# Sequence edits to a computed minibinder for a TfoX/Sxy family protein

## Starting point and target site

The target was a TfoX/Sxy family protein from the Terrabacteria group, possibly one domain of it. The binder was an 85-residue helical minibinder.

Target sequence: MAYDELLAKRVQKTLAACGLEFIERKMFGGIAFMLNGNMCCGIIQDELVLRVGRETAREMIQDDHIRTMDFTGRPMHGFVMVEAEALMNNNSLFEWLEPAISFASSLPPK

Starting design: GSELRKEAIRLFKKIVKLIKSGDKSEETIKEINKNEDAFVKTLLKIPLSEAKKLPEYAGKNYGGSDNPIIQRMAWLVTLKVEADN

Co-folded model of the target and the binder:
């Protein structure tokens, strides 16, 4: 598997603790967590992908542990990556996930 | 819009073929990079109705690949669809 399964377990537990119904979708090289058909977050290797929307993404990338998600130098707007080091500290995983949960919850069901 | 989707698939297939050739020459690496950039440019132009077809195609044909470039391209396809929704 191309993603950290223990981190996936942490995400599952956090979403369930929020009372959220979600679907896991295995992606190529990772796993995505879907809320009502909309991607909320995902895991690639040991890093967390967050779908937070353009405005929030611009704010979050000011954190040294967060970077834009880009391909060949082209950013995928509205998505950020949280590096593994930040996920290992004492902060709750919910604090990382909250902006993504909020964004996905704001979208129409798919 | 089907022309853009077909072009994206052609580029994806070409990149996979170059990777599977095993040729690690500088020329082949440059060709892979050129086609990856073209793939990204093409994908970003695809209308949502056509882009929705790409994750199933990528998963069916390349979903078990260990190659990081193939995984990256397949992941990009899925994220493009999610970003446009």
């Amino acid at each position: 598997m191309a993603y950290d399964e223990l981190l996936a377990k942490r995400v599952q537990k956090t979403l369930a603790a929020c009372g959220l119904e979600f679907i896991e979708r295995k992606m190529f090289g990772g796993i995505a967590f879907m809320l009502n058909g909309n991607m909320c977050c995902g895991i690639i290797q040991d890093e967390l992908v967050l779908r937070v929307g353009r405005e929030t993404a611009r704010e979050m990338i000011q954190d040294d542990h967060i970077r834009t998600m880009d391909f060949t130098g082209r950013p995928m707007h509205g998505f950020v990556m949280v590096e593994a080091e930040a996920l290992m500290n004492n902060n709750s995983l919910f604090e990382w996930l909250e902006p993504a949960i909020s964004f996905a919850s704001s979208l129409p069901p798919k | 819009g089907s022309e853009l989707r077909k072009e994206a698939i052609r580029l994806f297939k070409k990149i996979v073929k170059l990777i599977k050739s095993g040729d690690k020459s500088e020329e082949t690496i440059k060709e892979i990079n050129k086609n990856e950039d073209a793939f990204v440019k093409t994908l970003l132009k695809i209308p949502l109705s056509e882009a929705k077809k790409l994750p199933e195609y990528a998963g069916k044909n390349y979903g078990g690949s260990d190659n990081p470039i193939i995984q990256r391209m397949a992941w990009l396809v899925t994220l493009k669809v999610e970003a446009d929704n």

Everything said here about structure and binding was computed, not measured at the bench.

The target site combined strands and loops. Its strands offered a largely nonpolar surface, including Met27, Ile31, Met39, Ile44 and Phe79, with the charged Arg51 nearby. Its loops added Phe28 and the stretch from Thr68 to His77, where Phe71 was flanked by Asp70 and Arg74. In the starting design, helix 4 of the binder covered the strands, while helix 2 faced the Phe71 loop. Each design below was made from the best one so far, called the template.

## A74K

The first edit replaced Ala74, in helix 4 of the binder, with lysine. The small alanine had rested against target Phe28. The design was inferior to the template by the score, and the starting design was kept. The model did not place Lys74 reliably, so no new contact can be described. A likely reason is that a charged side chain suited the aromatic Phe28 poorly.

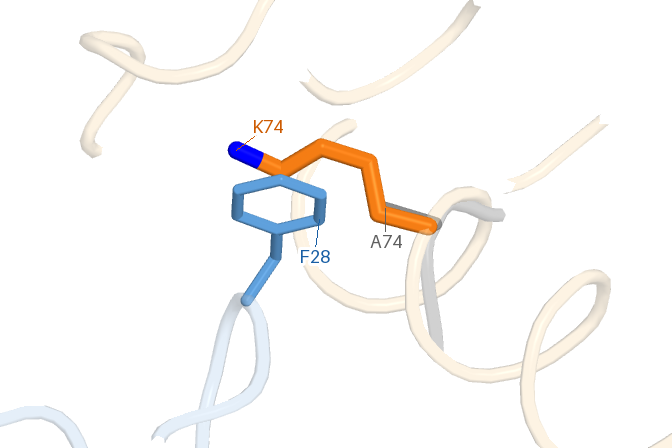
Binder position 74 with the old alanine in gray and the new lysine of A74K in orange, beside target Phe28 in blue. Here and below, any dashes link polar atoms that lie close in one sampled model; some don't hold up in repeat predictions, and the text doesn't count them.

## V40T/G63E/E82A

Three edits were combined. In helix 2, Val40 had lain against target Phe71 and Arg74; Gly63, in a loop, only grazed Phe28. In helix 4, Glu82 formed a salt bridge with Arg51, and its side chain hydrogen-bonded to the backbone of Met39. The design was predicted to diminish binding, and the template stood. None of the new side chains had a dependable position. Alanine cannot form a salt bridge, which probably contributed, but the three edits cannot be separated.

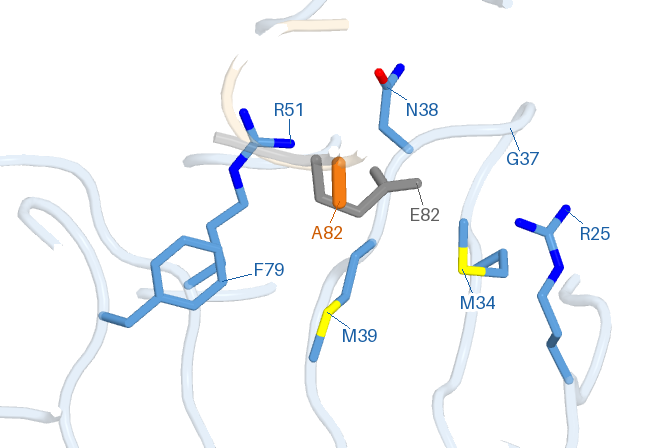
E82A laid onto the earlier design's pose, with target Arg25, Met34, Gly37, Asn38, Met39, Arg51 and Phe79.

## E36L/A74L

This pair placed leucine at two positions. Glu36, in helix 2, had made only slight contact with target Thr72, and Ala74 touched Phe28. The design was superior by the score and became the new template, carrying both edits forward. Leu36 now covered Phe71, and Leu74 stayed on Phe28. Elsewhere in the binder, Val40 gained contact with Asp70, Leu44 with Met76, and Arg72 a hydrogen bond to the backbone of Met69; Ala58 lost Phe28. Greater nonpolar surface beside two phenylalanines probably helped, though the share of each leucine is unknown.

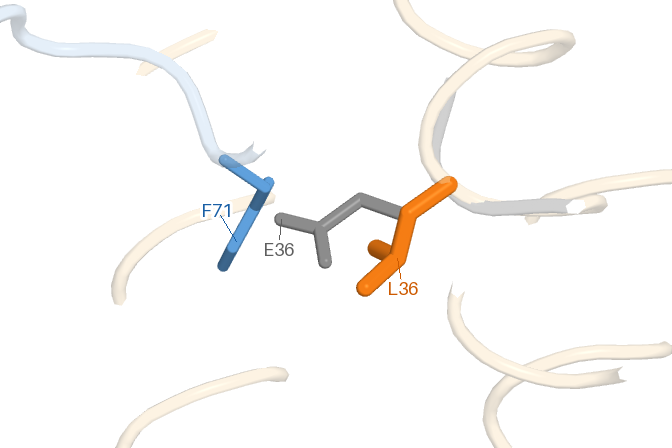
E36L near target Phe71, with the old binder laid onto the new pose.

## V40I

A single edit enlarged Val40, which in the template touched target Asp70. It was predicted to diminish binding, and the template was retained. Ile40 reached Phe71 and Arg74 instead, and Ala83 gained Phe79. In exchange, Asp37 lost Thr72, Trp75 lost Ala32, and Arg72 lost its hydrogen bond to the Met69 backbone. The extra bulk may have shifted neighboring contacts at a net cost.

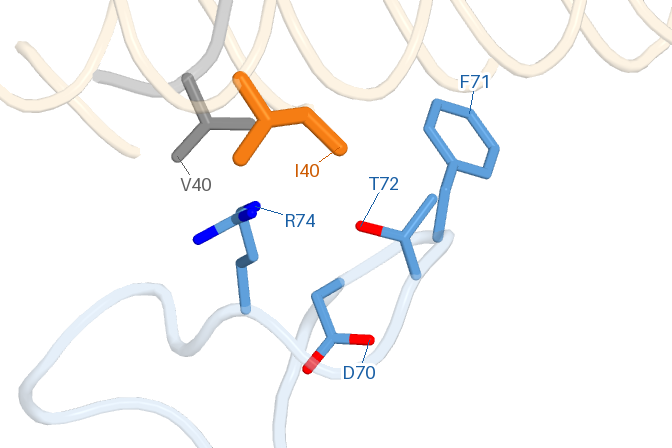
V40I in helix 2, with target Asp70, Phe71, Thr72 and Arg74.

## V40T/L43Y/A83S

Here Val40 touched target Asp70, Leu43 lay at the fringe of Met76, and Ala83, near the end of helix 4, rested on His77. The edits introduced threonine, tyrosine and serine respectively. The result was far inferior by the score, so the template did not change. No new side chain was placed with confidence, and the contacts do not show which edit did the harm.

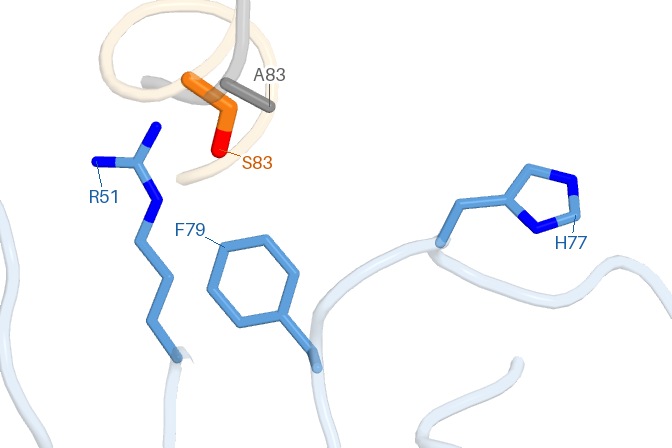
A83S in helix 4, with target Arg51, His77 and Phe79.

## K41Q/E82D

Lys41, in helix 2, lay along target Arg74 despite their like charges. Glu82 held its salt bridge with Arg51 and its hydrogen bond to the Met39 backbone. Glutamine removed the first charge; aspartate kept the second on a shorter side chain. Binding was predicted to diminish greatly, and the template remained. Neither replacement had a trustworthy position. The shorter aspartate may have reached its partners less well, but the effects of the two edits cannot be told apart.

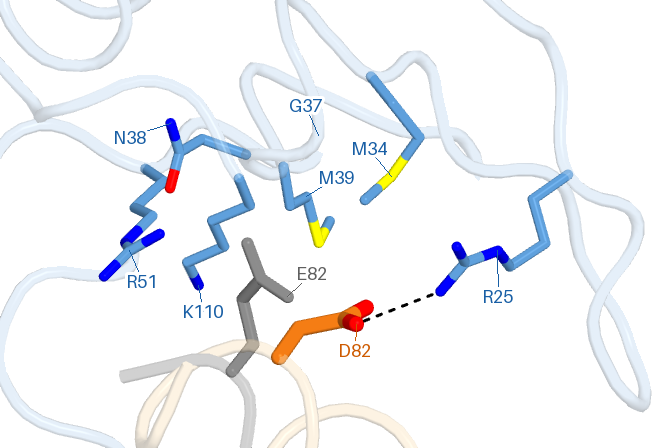
E82D in helix 4, with target Arg25, Met34, Gly37, Asn38, Met39, Arg51 and Lys110.

## D37S/L74F

Asp37, in helix 2, touched target Thr72 and formed a salt bridge with Arg74, while Leu74 covered Phe28. The edits put serine and phenylalanine in their places. By the score this design was far inferior, and neither edit was kept. The model settled on no clear position for either side chain. Serine has no charge with which to pair with Arg74, a plausible part of the loss; the contribution of Phe74 remains unclear.

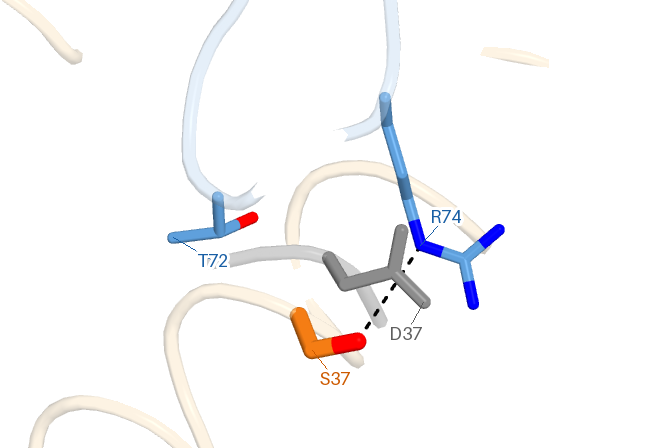
D37S in helix 2, with target Thr72 and Arg74.

## L36K/V40Y/M73I

Leu36 and Met73, in helices 2 and 4, both lay on target Phe71, and Val40 touched Asp70. Lysine, tyrosine and isoleucine took their places. The combination was inferior by the score, leaving the template as it was. Lys36 touched Phe71 and Thr72, Ile73 stayed on Phe71, and Tyr40 met Arg74 and hydrogen-bonded to the backbone of Pro75. Glu82 gained a salt bridge with Arg25, and Ala83 gained Phe79. Against this, Leu44 lost Met76, Gln71 lost Phe28, and Arg72 lost its hydrogen bond to the Met69 backbone. The larger Tyr40 may have disturbed its surroundings, though it was not tested alone.

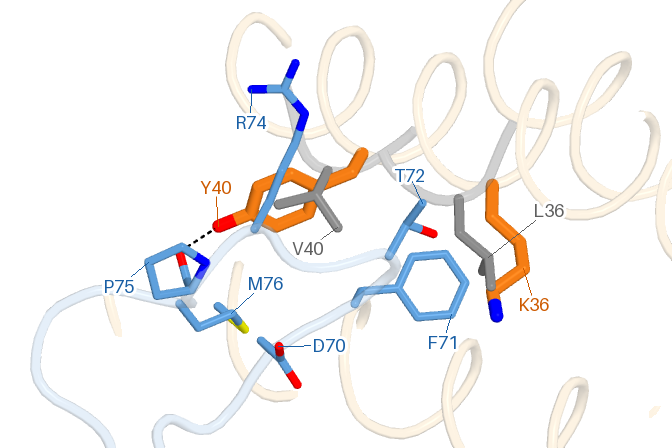
V40Y and L36K in helix 2, with target Asp70, Phe71, Thr72, Arg74, Pro75 and Met76.

## L36Q/R72Q/M73Q

Three glutamines were introduced around target Phe71. Leu36, Arg72 and Met73 all touched that ring; Arg72 also reached Met81 and hydrogen-bonded to the backbone of Met69. The design was predicted to bind far less well, and the template was unchanged. None of the glutamines was placed dependably. Replacing two nonpolar side chains with polar ones probably weakened the cover over Phe71, but the loss cannot be divided among the edits.

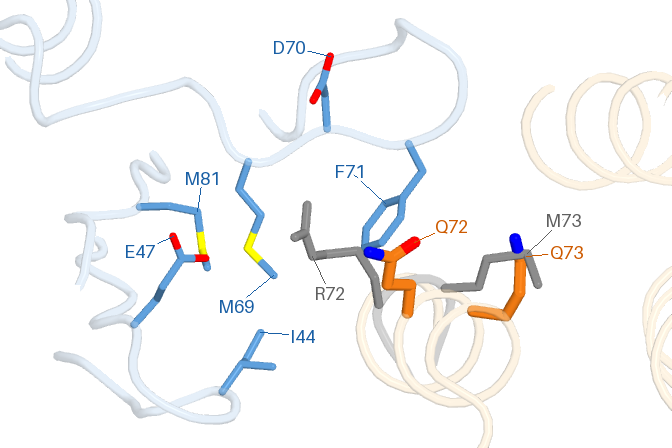
R72Q and M73Q in helix 4, with target Ile44, Glu47, Met69, Asp70, Phe71 and Met81.

## Q71Y/W75V

Both edits fell in helix 4. Gln71 lay against target Phe28. Trp75 spread over Met27, Phe28, Gly30, Ile31, Ala32, Met39 and Ile44, and hydrogen-bonded to the backbone of Met27. With tyrosine and valine there, the design was far inferior by the score and was set aside. Neither new residue had a reliable position. Valine is much smaller than tryptophan and cannot form its side-chain hydrogen bond, a likely contribution, although Q71Y may have mattered too.

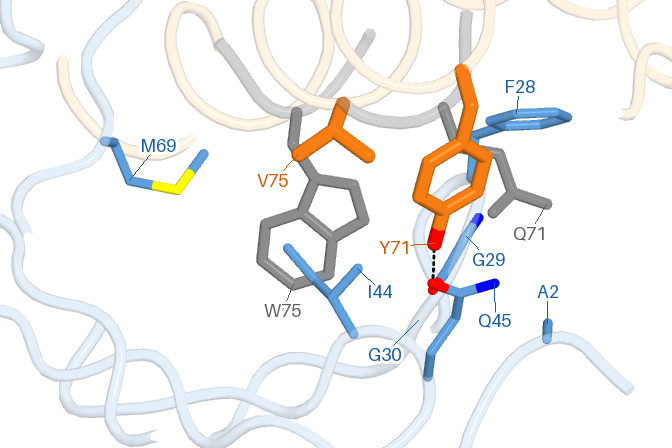
W75V and Q71Y in helix 4, with target Ala2, Phe28, Gly29, Gly30, Ile44, Gln45 and Met69.

## R72Q/E82H

Arg72 hydrogen-bonded to the backbone of target Met69 and touched Phe71 and Met81. Further along helix 4, Glu82 paired with Arg51 and hydrogen-bonded to the Met39 backbone. Glutamine and histidine replaced them. A large drop in binding was predicted, and the template held. The new contacts could not be resolved. Histidine lacks the negative charge that glutamate offered Arg51, which may explain part of the drop.

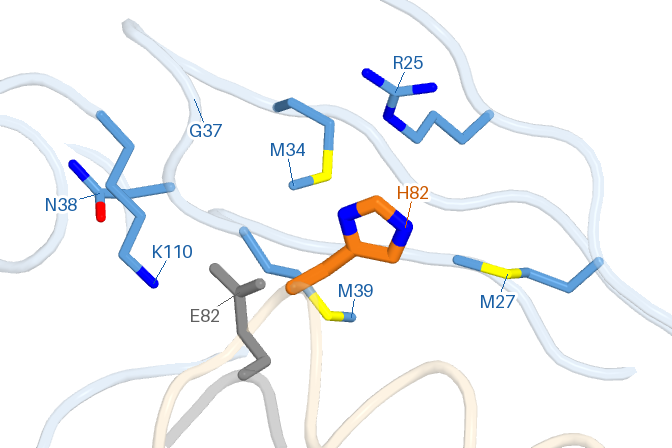
E82H in helix 4, with target Arg25, Met27, Met34, Gly37, Asn38, Met39 and Lys110.

## R72S/L76G

This pair shortened two neighbors on helix 4. Arg72 had the contacts just described, and Leu76 lay among target Met69, Asp70, Phe71 and Met76. The design was inferior by the score, and the template was kept. Ser72 and Gly76 were not confidently positioned. Glycine has no side chain to fill the space leucine had occupied, a probable cost that cannot be separated from the loss of Arg72.

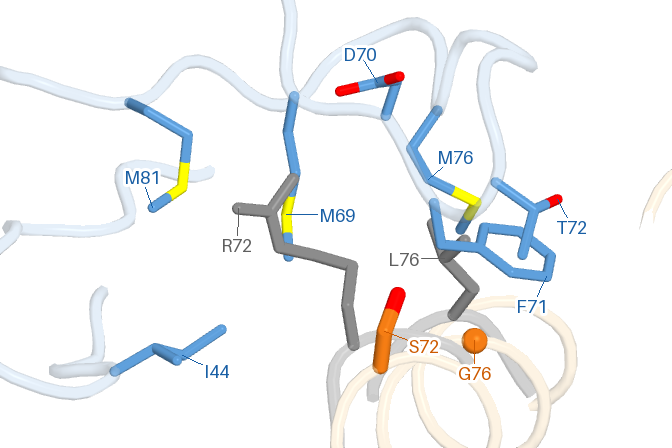
R72S and L76G in helix 4, with target Ile44, Met69, Asp70, Phe71, Thr72, Met76 and Met81.

## L74P/E82D

Leu74 covered target Phe28, and Glu82 held Arg51 and the Met39 backbone. Proline and aspartate were substituted. The design proved far inferior by the score, so neither edit was adopted. Its interface could not be read with confidence. Proline tends to disrupt a helix, and position 74 lies within one, so this may have contributed alongside the shortened acid.

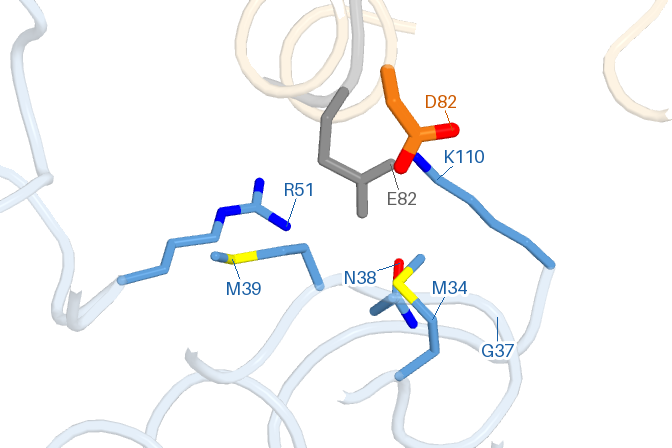
E82D in helix 4, with target Met34, Gly37, Asn38, Met39, Arg51 and Lys110.

## T78V

This edit stood alone. Thr78, in helix 4, touched target Met27. Changing it to valine was predicted to boost binding, and T78V joined the template. Val78 kept Met27 and added Phe28. Gln71 exchanged its contact with Phe28 for Ile44, with hydrogen bonds to Gln45 and the Phe28 backbone, while Trp75 lost Phe28. Valine is similar in size to threonine but nonpolar, which probably suited these neighbors better.

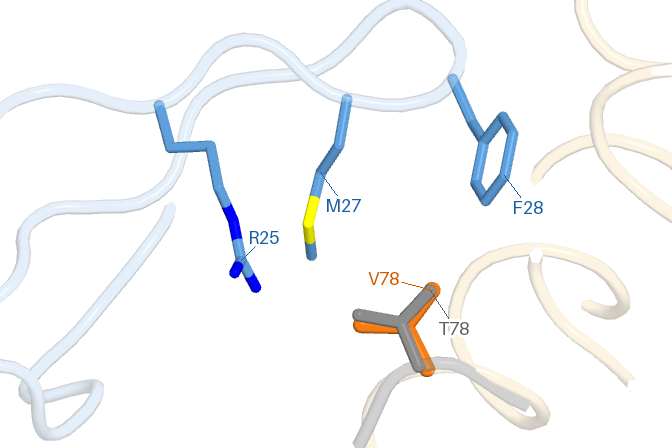
T78V in helix 4, with target Arg25, Met27 and Phe28.

## I15V/L44K

Ile15, in helix 1, had no steady contact with the target. Leu44, in helix 2, touched Met76 and His77. The edits made them valine and lysine. The score was essentially level with the template's, and the template was retained. Val15 remained without a steady contact. Lys44 kept Met76 and formed a salt bridge with Asp70 but gave up His77; Pro68 gained Gln45, while Met73 lost Phe71. The new charge pairing may have offset the lost contacts.

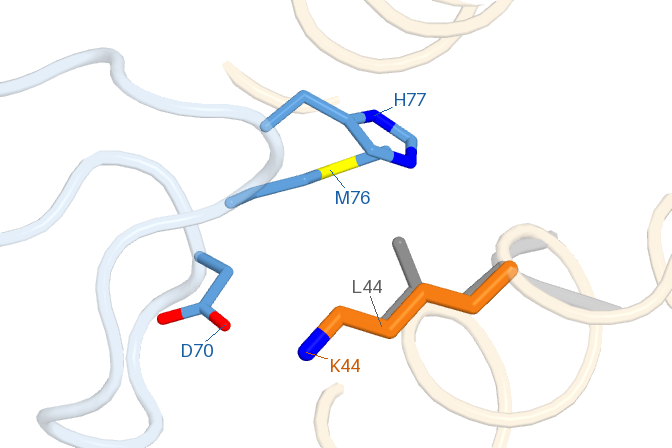
L44K in helix 2, with target Asp70, Met76 and His77.

## L36K/L44K

Two helix 2 leucines became lysines: Leu36, which lay on target Phe71, and Leu44, which touched Met76 and His77. Again the score scarcely moved, and neither edit was carried forward. Lys36 stayed on Phe71. Lys44 kept Met76 and paired with Asp70, but it also sat near the like-charged Arg74, and Ile69 lost Phe71. Attraction to Asp70 and repulsion from Arg74 may have partly cancelled.

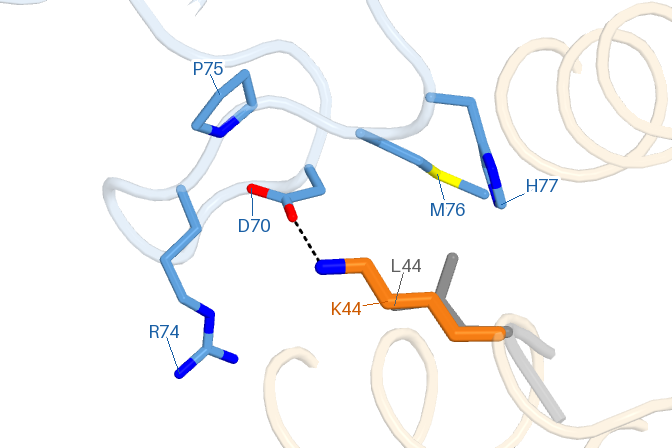
L44K in helix 2, with target Asp70, Arg74, Pro75, Met76 and His77.

## L74M/W75R/K80L

Leu74 covered target Phe28. Trp75 hydrogen-bonded to the Met27 backbone and lay across Met27, Gly30, Ile31, Met39, Ile44, Val49 and Met69. Lys80 was peripheral, near Met76 and His77. Methionine, arginine and leucine replaced them. Binding was predicted to fall sharply, and the template stayed in place. No new side chain was positioned reliably. Putting a charge where tryptophan had met mostly nonpolar residues was probably costly, but the edits were not separated.

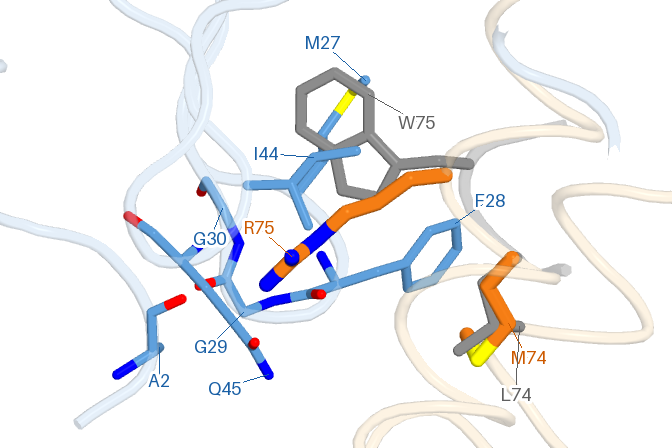
W75R and L74M laid onto the earlier design's pose, with target Ala2, Met27, Phe28, Gly29, Gly30, Ile44 and Gln45.

## I15V/K30A/P55L

Ile15 and Lys30, in helices 1 and 2, had no steady target contacts, while Pro55, in helix 3, only skimmed Phe28. They became valine, alanine and leucine. The design was superior by the score, and all three edits entered the template. Leu55 now lay firmly against Phe28. Gln71 returned to Phe28, losing Ile44 and its two hydrogen bonds, and Glu82 gained Phe79. Leucine's nonpolar contact is a plausible source of the gain, but the other two edits may have contributed away from the interface.

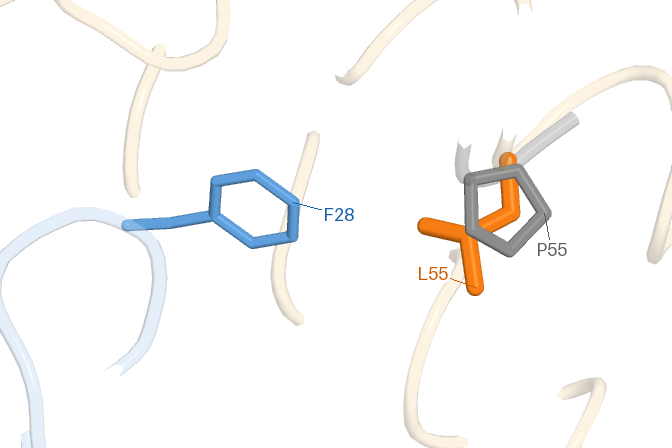
P55L in helix 3, with target Phe28.

## D37P/V40Q/A83V

Asp37 touched target Thr72 and paired with Arg74, Val40 touched Asp70, and Ala83 rested on His77. Proline, glutamine and valine were introduced. The design was inferior by the score, and the template remained. Pro37 kept Thr72 but not the salt bridge, Gln40 hydrogen-bonded to Thr72, and Val83 moved to Phe79. Leu44 lost His77, Trp75 lost Ala32, and Arg72 lost its hydrogen bond to the Met69 backbone. Proline's lack of charge accounts for the missing salt bridge, though not necessarily for the whole result.

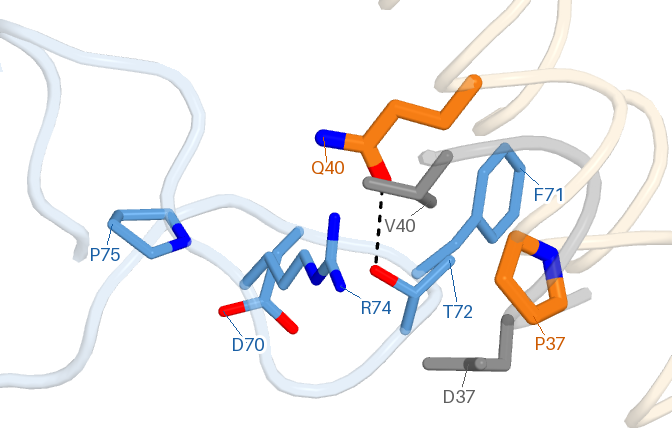
V40Q and D37P in helix 2, with target Asp70, Phe71, Thr72, Arg74 and Pro75.

## The best design

The best design was the one carrying E36L/A74L, T78V and I15V/K30A/P55L. It was far superior to the starting design by the score, and its interface was modelled with confidence.

Final design: GSELRKEAIRLFKKVVKLIKSGDKSEETIAEINKNLDAFVKTLLKIPLSEAKKLLEYAGKNYGGSDNPIIQRMLWLVVLKVEADN

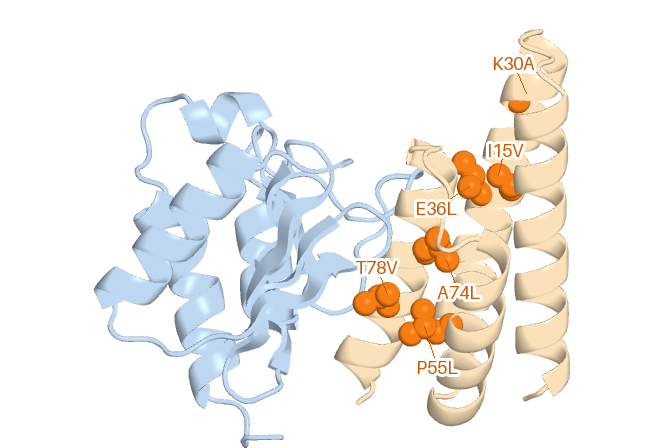
The whole final complex, with the target in pale blue, the binder in pale orange and the side chains that differ from the start as orange spheres.

## What this target wants from a binder

The predictions favor nonpolar side chains around target Phe28 and Met27. Valine at binder position 78 has the clearest support, since it was tested alone. Leucines at 74 and 55 fit the same pattern, but each arrived with other edits. At 74, lysine alone was unfavorable; phenylalanine, proline and methionine appeared only in losing combinations.

Tryptophan at 75 appears to anchor the strand surface: both designs that replaced it fared far worse, always with companion edits. Leucine at 76 and methionine at 73 also deserve caution, as changes there occurred only in inferior designs.

Around Phe71, leucine at 36 is favored, though lysine was tolerated alongside L44K. Position 44 seems to accept either leucine or lysine. Valine at 40 is best left alone: isoleucine was unfavorable by itself, and threonine, tyrosine and glutamine all appeared in losing combinations.

Polar contacts matter at the edges. The predictions favor glutamate at 82 facing Arg51 and the Met39 backbone, arginine at 72 reaching the Met69 backbone, and aspartate at 37 facing Arg74. Every design that altered one of these was inferior, but none tested it alone. The safest reading is to keep these three, extend nonpolar cover over Phe28 and Phe71, and avoid placing charge or losing bulk at the tryptophan.